# Designing a minibinder against an RNA recognition motif

Our target was an RNA recognition motif: MQENNKLYVGNLPYTIDDDALANLFAGIEGVEVAEAKVIIDKFSGRSKGFGFVTVANDEMAQVAITAMNGKEVEGREIVVNIAKPMTNRDDRRPSGGGRQNYGRTYR

The starting binder was: PSKVDRAKMIVLRLLKEAEPDEPGYLMEVLYEWLNKQEDFSEGEYYEFNRFLDRQMYRFFKKNGLPSYPQ

The predicted pose of the binder on its target:
Amino acid sequence: MQENNKLYVGNLPYTIDDDALANLFAGIEGVEVAEAKVIIDKFSGRSKGFGFVTVANDEMAQVAITAMNGKEVEGREIVVNIAKPMTNRDDRRPSGGGRQNYGRTYR
Amino acid sequence: PSKVDRAKMIVLRLLKEAEPDEPGYLMEVLYEWLNKQEDFSEGEYYEFNRFLDRQMYRFFKKNGLPSYPQ
């Protein structure tokens, strides 16, 4: 199962906490928010200005990106994109055997 | 090596093994882990936090992502 349902959300106003982040995305028609978390500085308690939102599935993630990426929130233009999980790379099968150095330019 | 240095080495190994299309998710895990470390002094915390910020910047830049987190 592909888990492309977690979003990176950047350039957040420092006033946005976990609940506010969840509410921003829950207000989008057709989007169910499972979790929202703003990364904080442990000692100051201040937001670092970015966080992560988990929605119910990858279709909802695309709806959320379309609705929110580049949107102005409290005077800041926020960034929303997919936060892809790490995947196992053993399923890659190079046609020429162990020539992994061609990963970017195949000719 | 200090406990901060050992932690940095573990993160560098993890990031070396990450594929170019694996942005941000690992960084969420690492920042949350950092905030849970009760045996880091404030100085060690900020040293590691700056290290993570630098690695996240490099990761986003390497993968062509639109934004650098703080």

Nothing was measured in a laboratory; every structure and every effect on binding was a computed prediction.

## P23A and Y46R

We began with binder Pro23, in helix 2, which grazed target Lys84, and Tyr46, in helix 3, which lay against target Phe43 and hydrogen-bonded to Asp41. The predicted effect of P23A and Y46R was much stronger binding, and both swaps were carried forward.

Arg46 formed a salt bridge with Asp41, the binder shifted, and its Met27 reached target Tyr8 and Phe50. Ala23 made no lasting contact, but removing proline may have let helix 2 resettle.

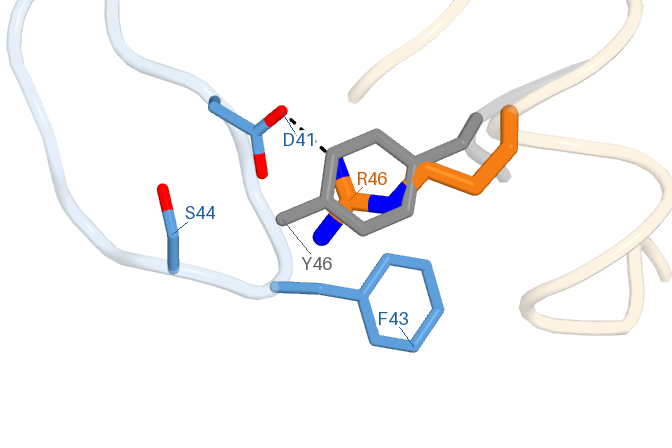
Y46R beside target Asp41, Phe43 and Ser44, with the old side chain gray, the new one orange and target residues blue. Each close-up shows one of several predicted models, with close polar atoms joined by dashes; the text counts only contacts that most of the models share.

## E19D, L26R and E42K

Binder loop residue Glu19 brushed target Arg89, while Leu26 (helix 2) and Glu42 (helix 3) rested on target Met86 and Phe43, respectively. For predicted binding, these swaps were highly detrimental compared with the best design so far.

Arg26 and Lys42 kept those partners, but the binder moved and lost its bridge to Asp41. Added positive charge may have suited this lysine-rich surface poorly.

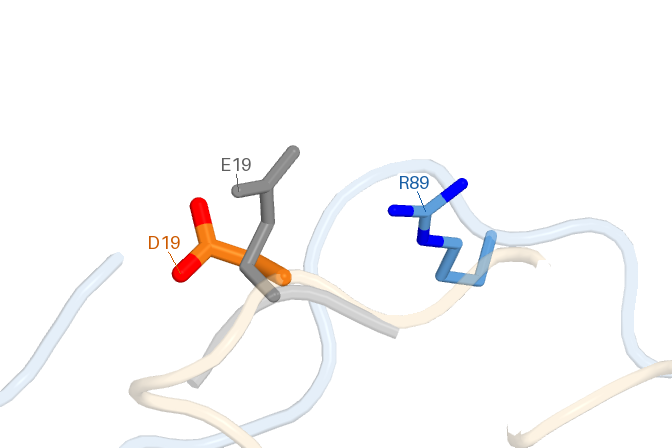
E19D near target Arg89, with the old binder overlaid on the new pose.

## Y45H, R46E and Y68I

In binder helix 3, Tyr45 touched target Phe43 and hydrogen-bonded to the Lys42 backbone, while Arg46 paired with Asp41. The binder's loop residue Tyr68 had no regular partner. The computed verdict was that binding worsened.

His45 traded the backbone bond for one to Asp41. Glu46 made no lasting contact, plausibly repelled by that aspartate.

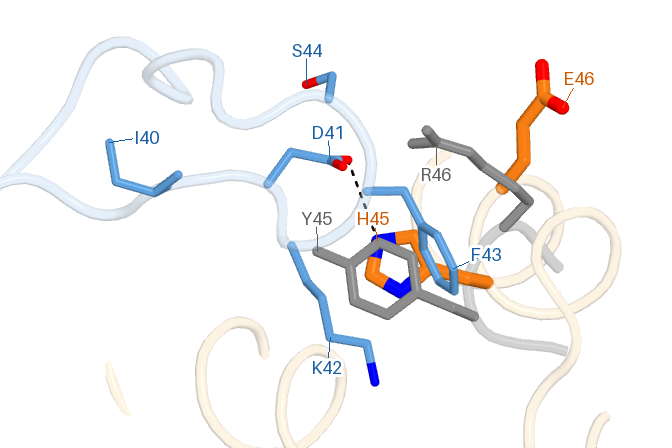
Y45H and R46E beside target Asp41, Lys42 and Phe43.

## E22K and E42R

Glu22, in binder helix 2, lay against target Met86 and paired with Arg89; binder Glu42 touched target Phe43. Relative to the best design so far, predicted binding deteriorated sharply.

Arg42 still reached Phe43, but Lys22 merely grazed target Pro85, and the shifted binder lost its Asp21 bridge to target Lys84. Again, extra positive charge was a plausible cause.

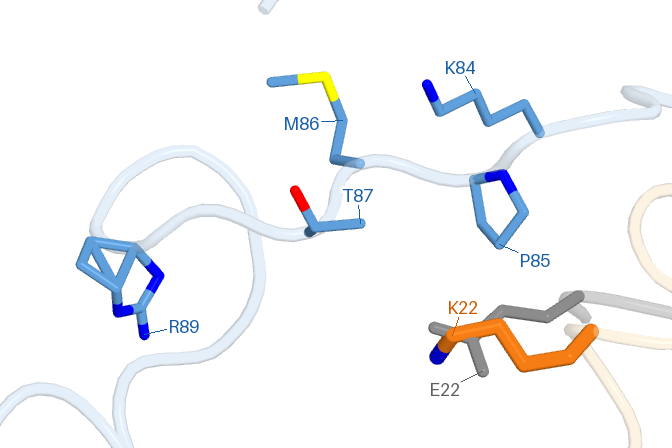
E22K near target Pro85, Met86 and Arg89.

## Y31H, E38Q and P66L

Tyr31, in binder helix 2, nestled among target Ile39, Lys48 and Phe50. In the binder's loops, Glu38 skimmed target Lys42 and Pro66 touched target Val79. The expected effect was weaker binding.

His31 kept its neighbors, but Leu66 left Val79 and binder Asp53 lost its bridge to Lys48. The smaller, more polar ring perhaps filled its site less well.

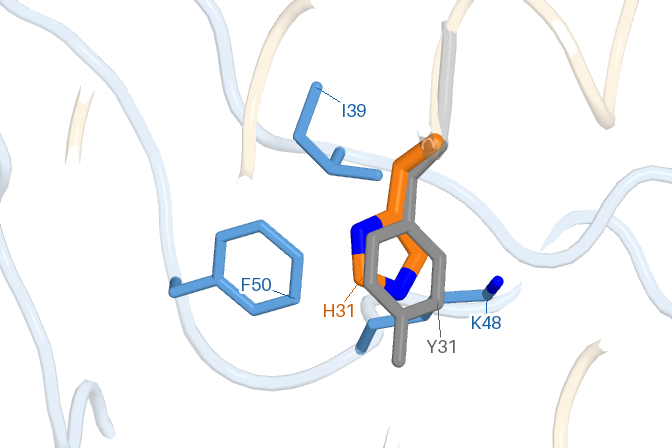
Y31H among target Ile39, Lys48 and Phe50.

## Y25F, R46N and Q70R

Binder Tyr25, in helix 2, covered target Lys84 through Met86, Arg46 paired with target Asp41, and the backbone of terminal Gln70 hydrogen-bonded to target Tyr14. For modelled binding, this mutant was neutral.

Phe25 preserved the packing, suggesting the hydroxyl was dispensable. Asn46 lost the bridge, though Arg70 may have compensated through contacts with target Leu12, Tyr14 and Arg76.

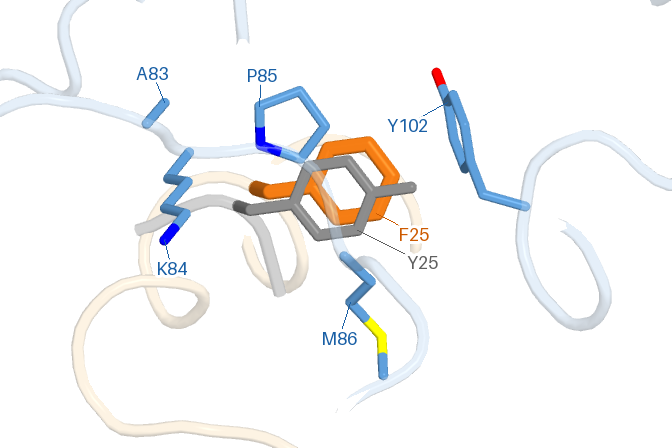
Y25F against target Lys84, Pro85 and Met86.

## N35V, E42M and P66L

Asn35, in binder helix 2, hydrogen-bonded to target Ile40 and Lys42; binder Glu42 and Pro66 touched target Phe43 and Val79. The predicted verdict was much worse binding.

Met42 retained its partner, but Val35 lost both hydrogen bonds, Leu66 disengaged, and the binder's Arg46 bridge broke. Valine lacks a polar side chain and favors helices poorly, which may have contributed.

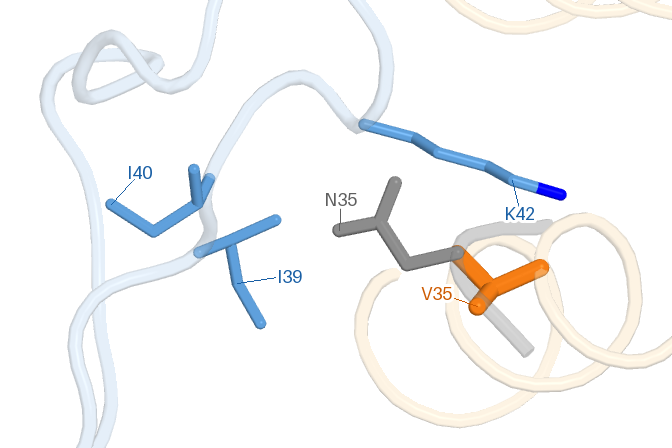
N35V beside target Ile39, Ile40 and Lys42.

## L14I, E22N and W33F

Binder Leu14 (helix 1) and Trp33 (helix 2) had no lasting target contacts, while Glu22 engaged target Met86 and Arg89. Against the best design so far, predicted binding improved, and all three swaps were kept.

Asn22 hydrogen-bonded to the backbone of target Lys84 and Pro85, and binder Ile14 and Ala18 replaced Leu26 against Met86. An amide can donate hydrogen bonds where a carboxylate cannot, which probably suited this exposed backbone.

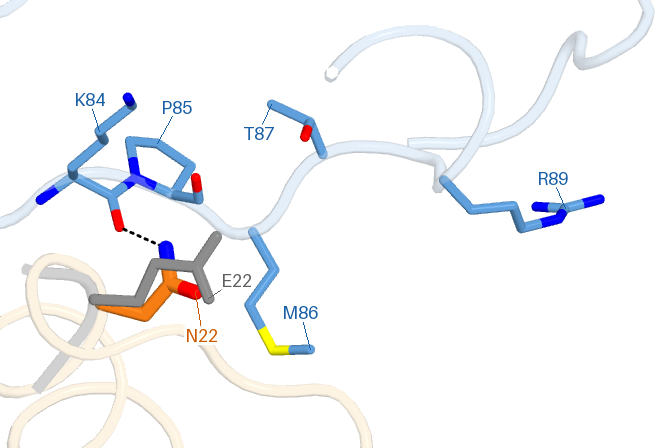
E22N near target Lys84, Pro85, Met86 and Arg89.

## I14T, R46Y and S67P

Binder Ile14 touched target Met86, Arg46 paired with target Asp41, and loop residue Ser67 had no consistent partner. The expected effect was neither stronger nor weaker binding.

Thr14 still met Met86, and Tyr46 recovered its original contacts. Tyrosine apparently served about as well as arginine, hinting that P23A mattered in our first mutant, although it was never tested alone.

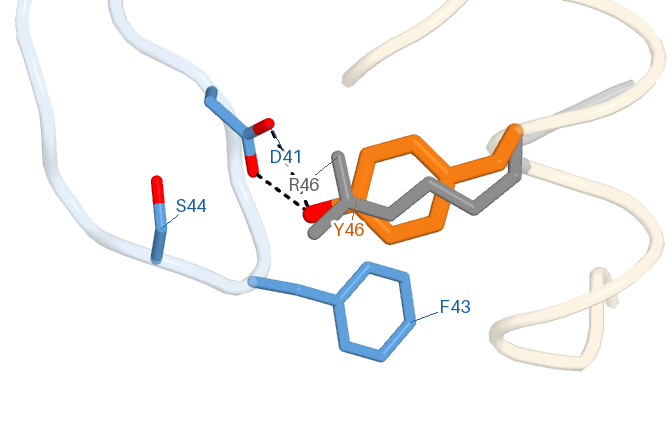
R46Y beside target Asp41, Phe43 and Ser44.

## R6M, L30F and Y68P

Binder Arg6 (helix 1), Leu30 (helix 2) and Tyr68 (loop) all lacked persistent target contacts. For predicted binding, the swaps were beneficial, making this mutant the best design so far.

The new residues did not engage the target either, so the contacts left the gain unexplained.

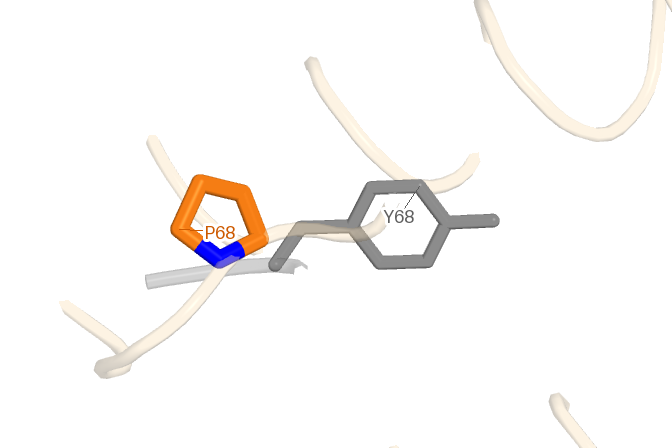
Y68P, with no target residue close enough to draw.

## A18M and R46V

Binder loop residue Ala18 sat against target Met86, and Arg46 paired with target Asp41. The modelled verdict was that binding worsened.

Val46 lost the bridge. Met18 still touched Met86, but binder Ile14 and Asn22 no longer did, suggesting that the longer side chain crowded them out.

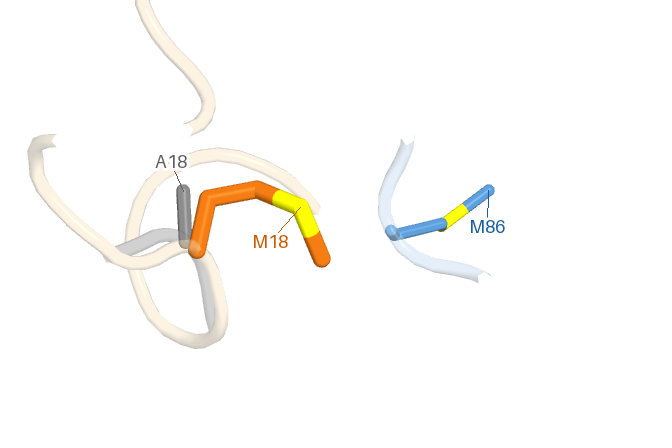
A18M at target Met86, with the old binder overlaid on the new pose.

## E42Y and P66A

Binder Glu42 leaned on target Phe43, and Pro66 on target Val79. Relative to the best design so far, predicted binding stayed about the same.

Both replacements kept their partners, so these contacts apparently tolerated different side chains.

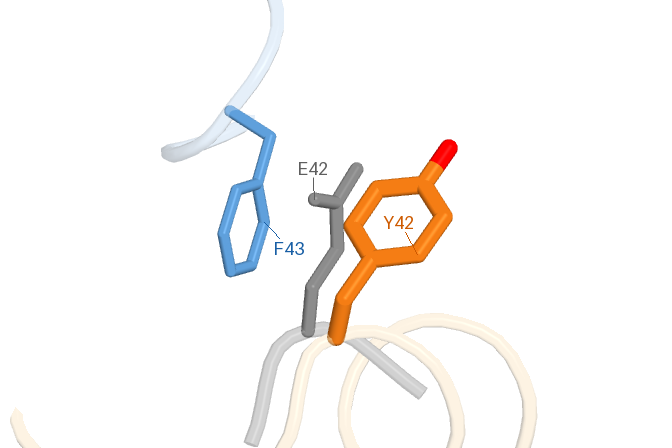
E42Y against target Phe43.

## G24F, M27W and N49R

In binder helix 2, Gly24 grazed target Tyr8, Phe52 and Ala83, and Met27 lay on target Tyr8 and Phe50. In helix 3, Asn49 hydrogen-bonded to target Lys48. The predicted effect was much weaker binding.

Phe24 reached target Tyr8, Asn81 and Ala83, but Trp27 lost Tyr8. Arg49 paired with target Asp41 while sitting near the positive Lys48. Crowding against the sheet and charge repulsion were both plausible causes.

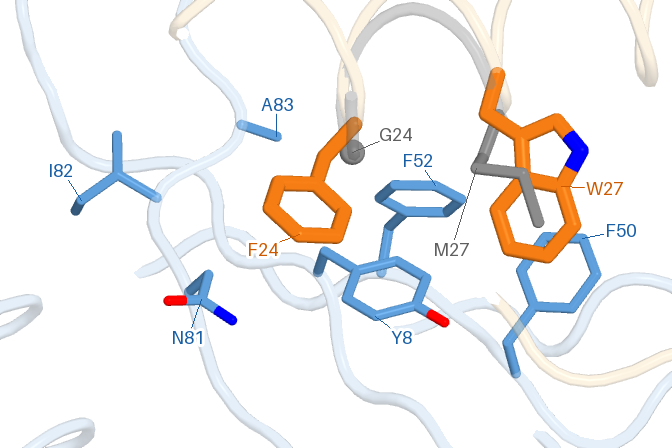
G24F and M27W over target Tyr8, Phe50, Phe52 and Ala83.

## D21G and N22Y

In binder helix 2, Asp21 formed a salt bridge with target Lys84, and Asn22 bonded to the Lys84 and Pro85 backbone. For computed binding, these swaps were detrimental.

Gly21 only skimmed the target, and Tyr22 simply leaned on Lys84. That packing apparently could not replace the lost polar interactions.

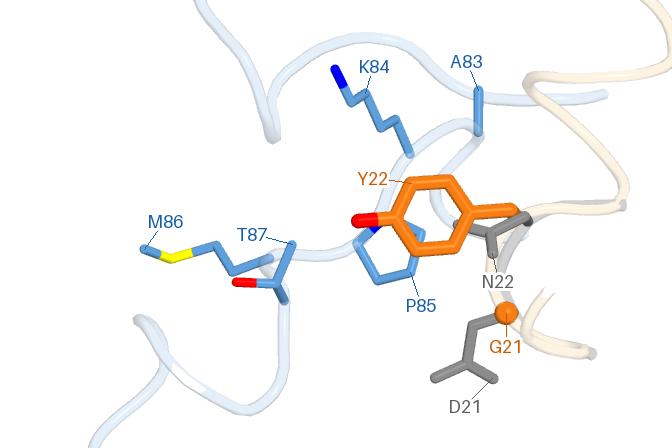
D21G and N22Y beside target Lys84, Pro85 and Met86.

## D21Y, Y31F and E42F

Binder Asp21 paired with target Lys84, Tyr31 met target Ile39, Lys48 and Phe50, and Glu42 touched target Phe43. The predicted verdict was that binding held steady.

Tyr21 lay against Lys84, Phe31 kept Lys48 and Phe50, and Phe42 stayed on Phe43. Aromatic packing perhaps offset the missing salt bridge.

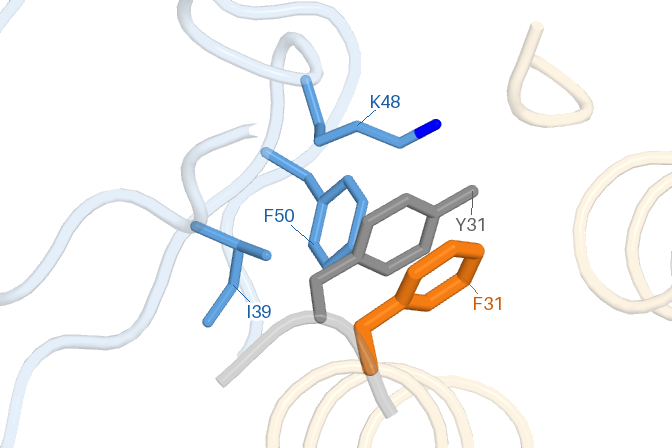
Y31F near target Ile39, Lys48 and Phe50.

## N22E, G24I and Y25N

Binder Asn22 and Tyr25 held the target loop from Ala83 to Met86, while Gly24 hovered over the sheet. Compared with the best design so far, modelled binding deteriorated greatly.

Ile24 pressed into target Lys6, Tyr8 and Phe52, the binder shifted, Glu22 disengaged, and Asn25 bonded to Lys6 instead of the loop. Bulk at position 24 may have displaced the helix just as its grip on the loop weakened.

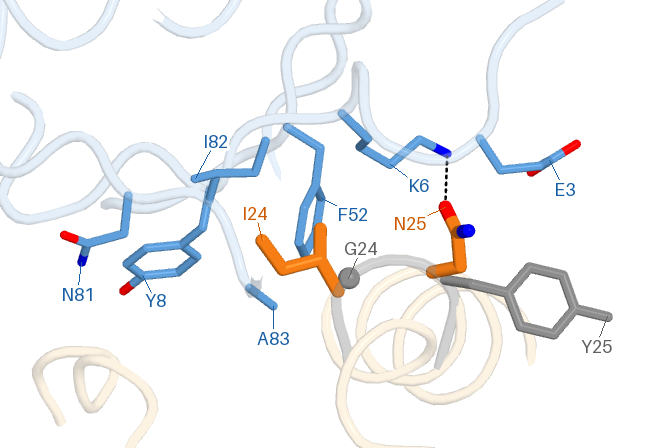
G24I and Y25N near target Lys6, Tyr8 and Phe52, with the old binder overlaid on the new pose.

## Y25M, E28D and E42F

Binder Tyr25 spanned target Ala83 through Met86, its helix neighbor Glu28 bridged to target Lys6 and Lys37, and Glu42 touched target Phe43. The expected effect was weaker binding.

Asp28 kept both bridges and Phe42 kept its partner, but Met25 reached only Pro85. Losing the broad ring seemed the likeliest reason.

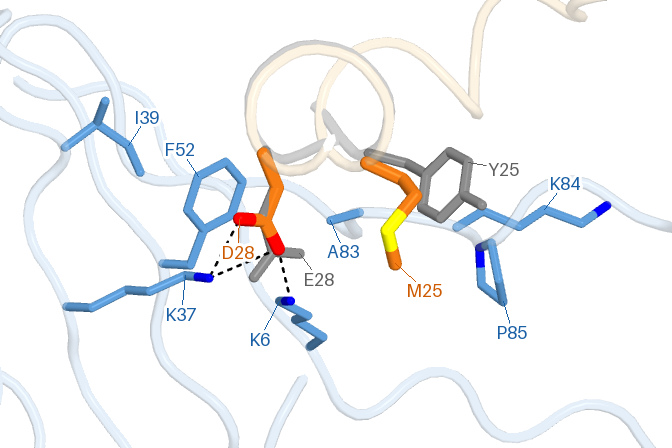
Y25M and E28D near target Lys6, Lys37, Phe52 and Pro85.

## Y25E and E42F

Binder Tyr25 again started on target Ala83 through Met86, and Glu42 on target Phe43. For predicted binding, this pair was detrimental.

Glu25 touched Pro85 and bonded to the Met86 backbone, but covered less of the loop. Since E42F had also appeared in a neutral mutant, suspicion again fell on the missing ring.

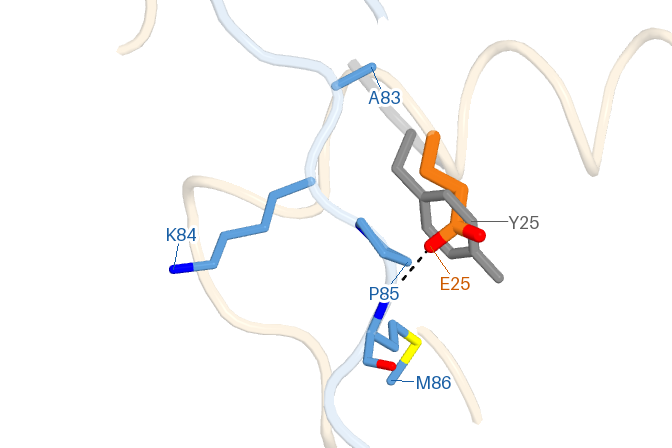
Y25E beside target Ala83, Lys84, Pro85 and Met86.

## What the predictions favored

The best design overall carried R6M, L14I, E22N, P23A, L30F, W33F, Y46R and Y68P: PSKVDMAKMIVLRILKEAEPDNAGYLMEVFYEFLNKQEDFSEGEYREFNRFLDRQMYRFFKKNGLPSPPQ

It was predicted to bind far better than the starting design, with a confidently modelled interface.

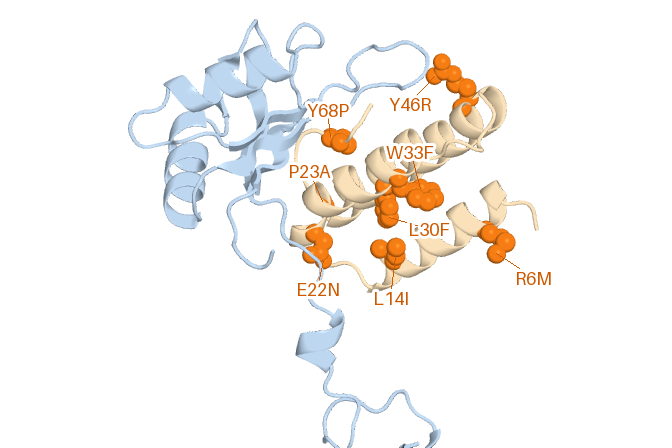
The final complex, with the target pale blue, the binder pale orange and side chains changed from the start as orange spheres.

So what did this target want? Swaps always came in groups, so our lessons about single positions remained inferences. Along the target's Ala83 to Met86 loop, the predictions favored an aromatic ring at binder position 25, a small hydrogen-bond donor at 22 and a small residue at 18. Over the sheet, they favored binder Gly24, a flexible Met27, an aromatic residue at 31, and acids at 28 and 32 facing the target's lysines.

Around target Ile40 to Lys48, the favored design kept polar contacts from binder Asn35, Tyr45, Asn49 and Asp53, with arginine or tyrosine serving similarly at 46. Binder positions 21 and 42 accepted acids or aromatics. The predictions argued against positive charge at 22, 26, 42 or 49, an acid at 46, bulk at 18 or 24, and giving up the ring at 25.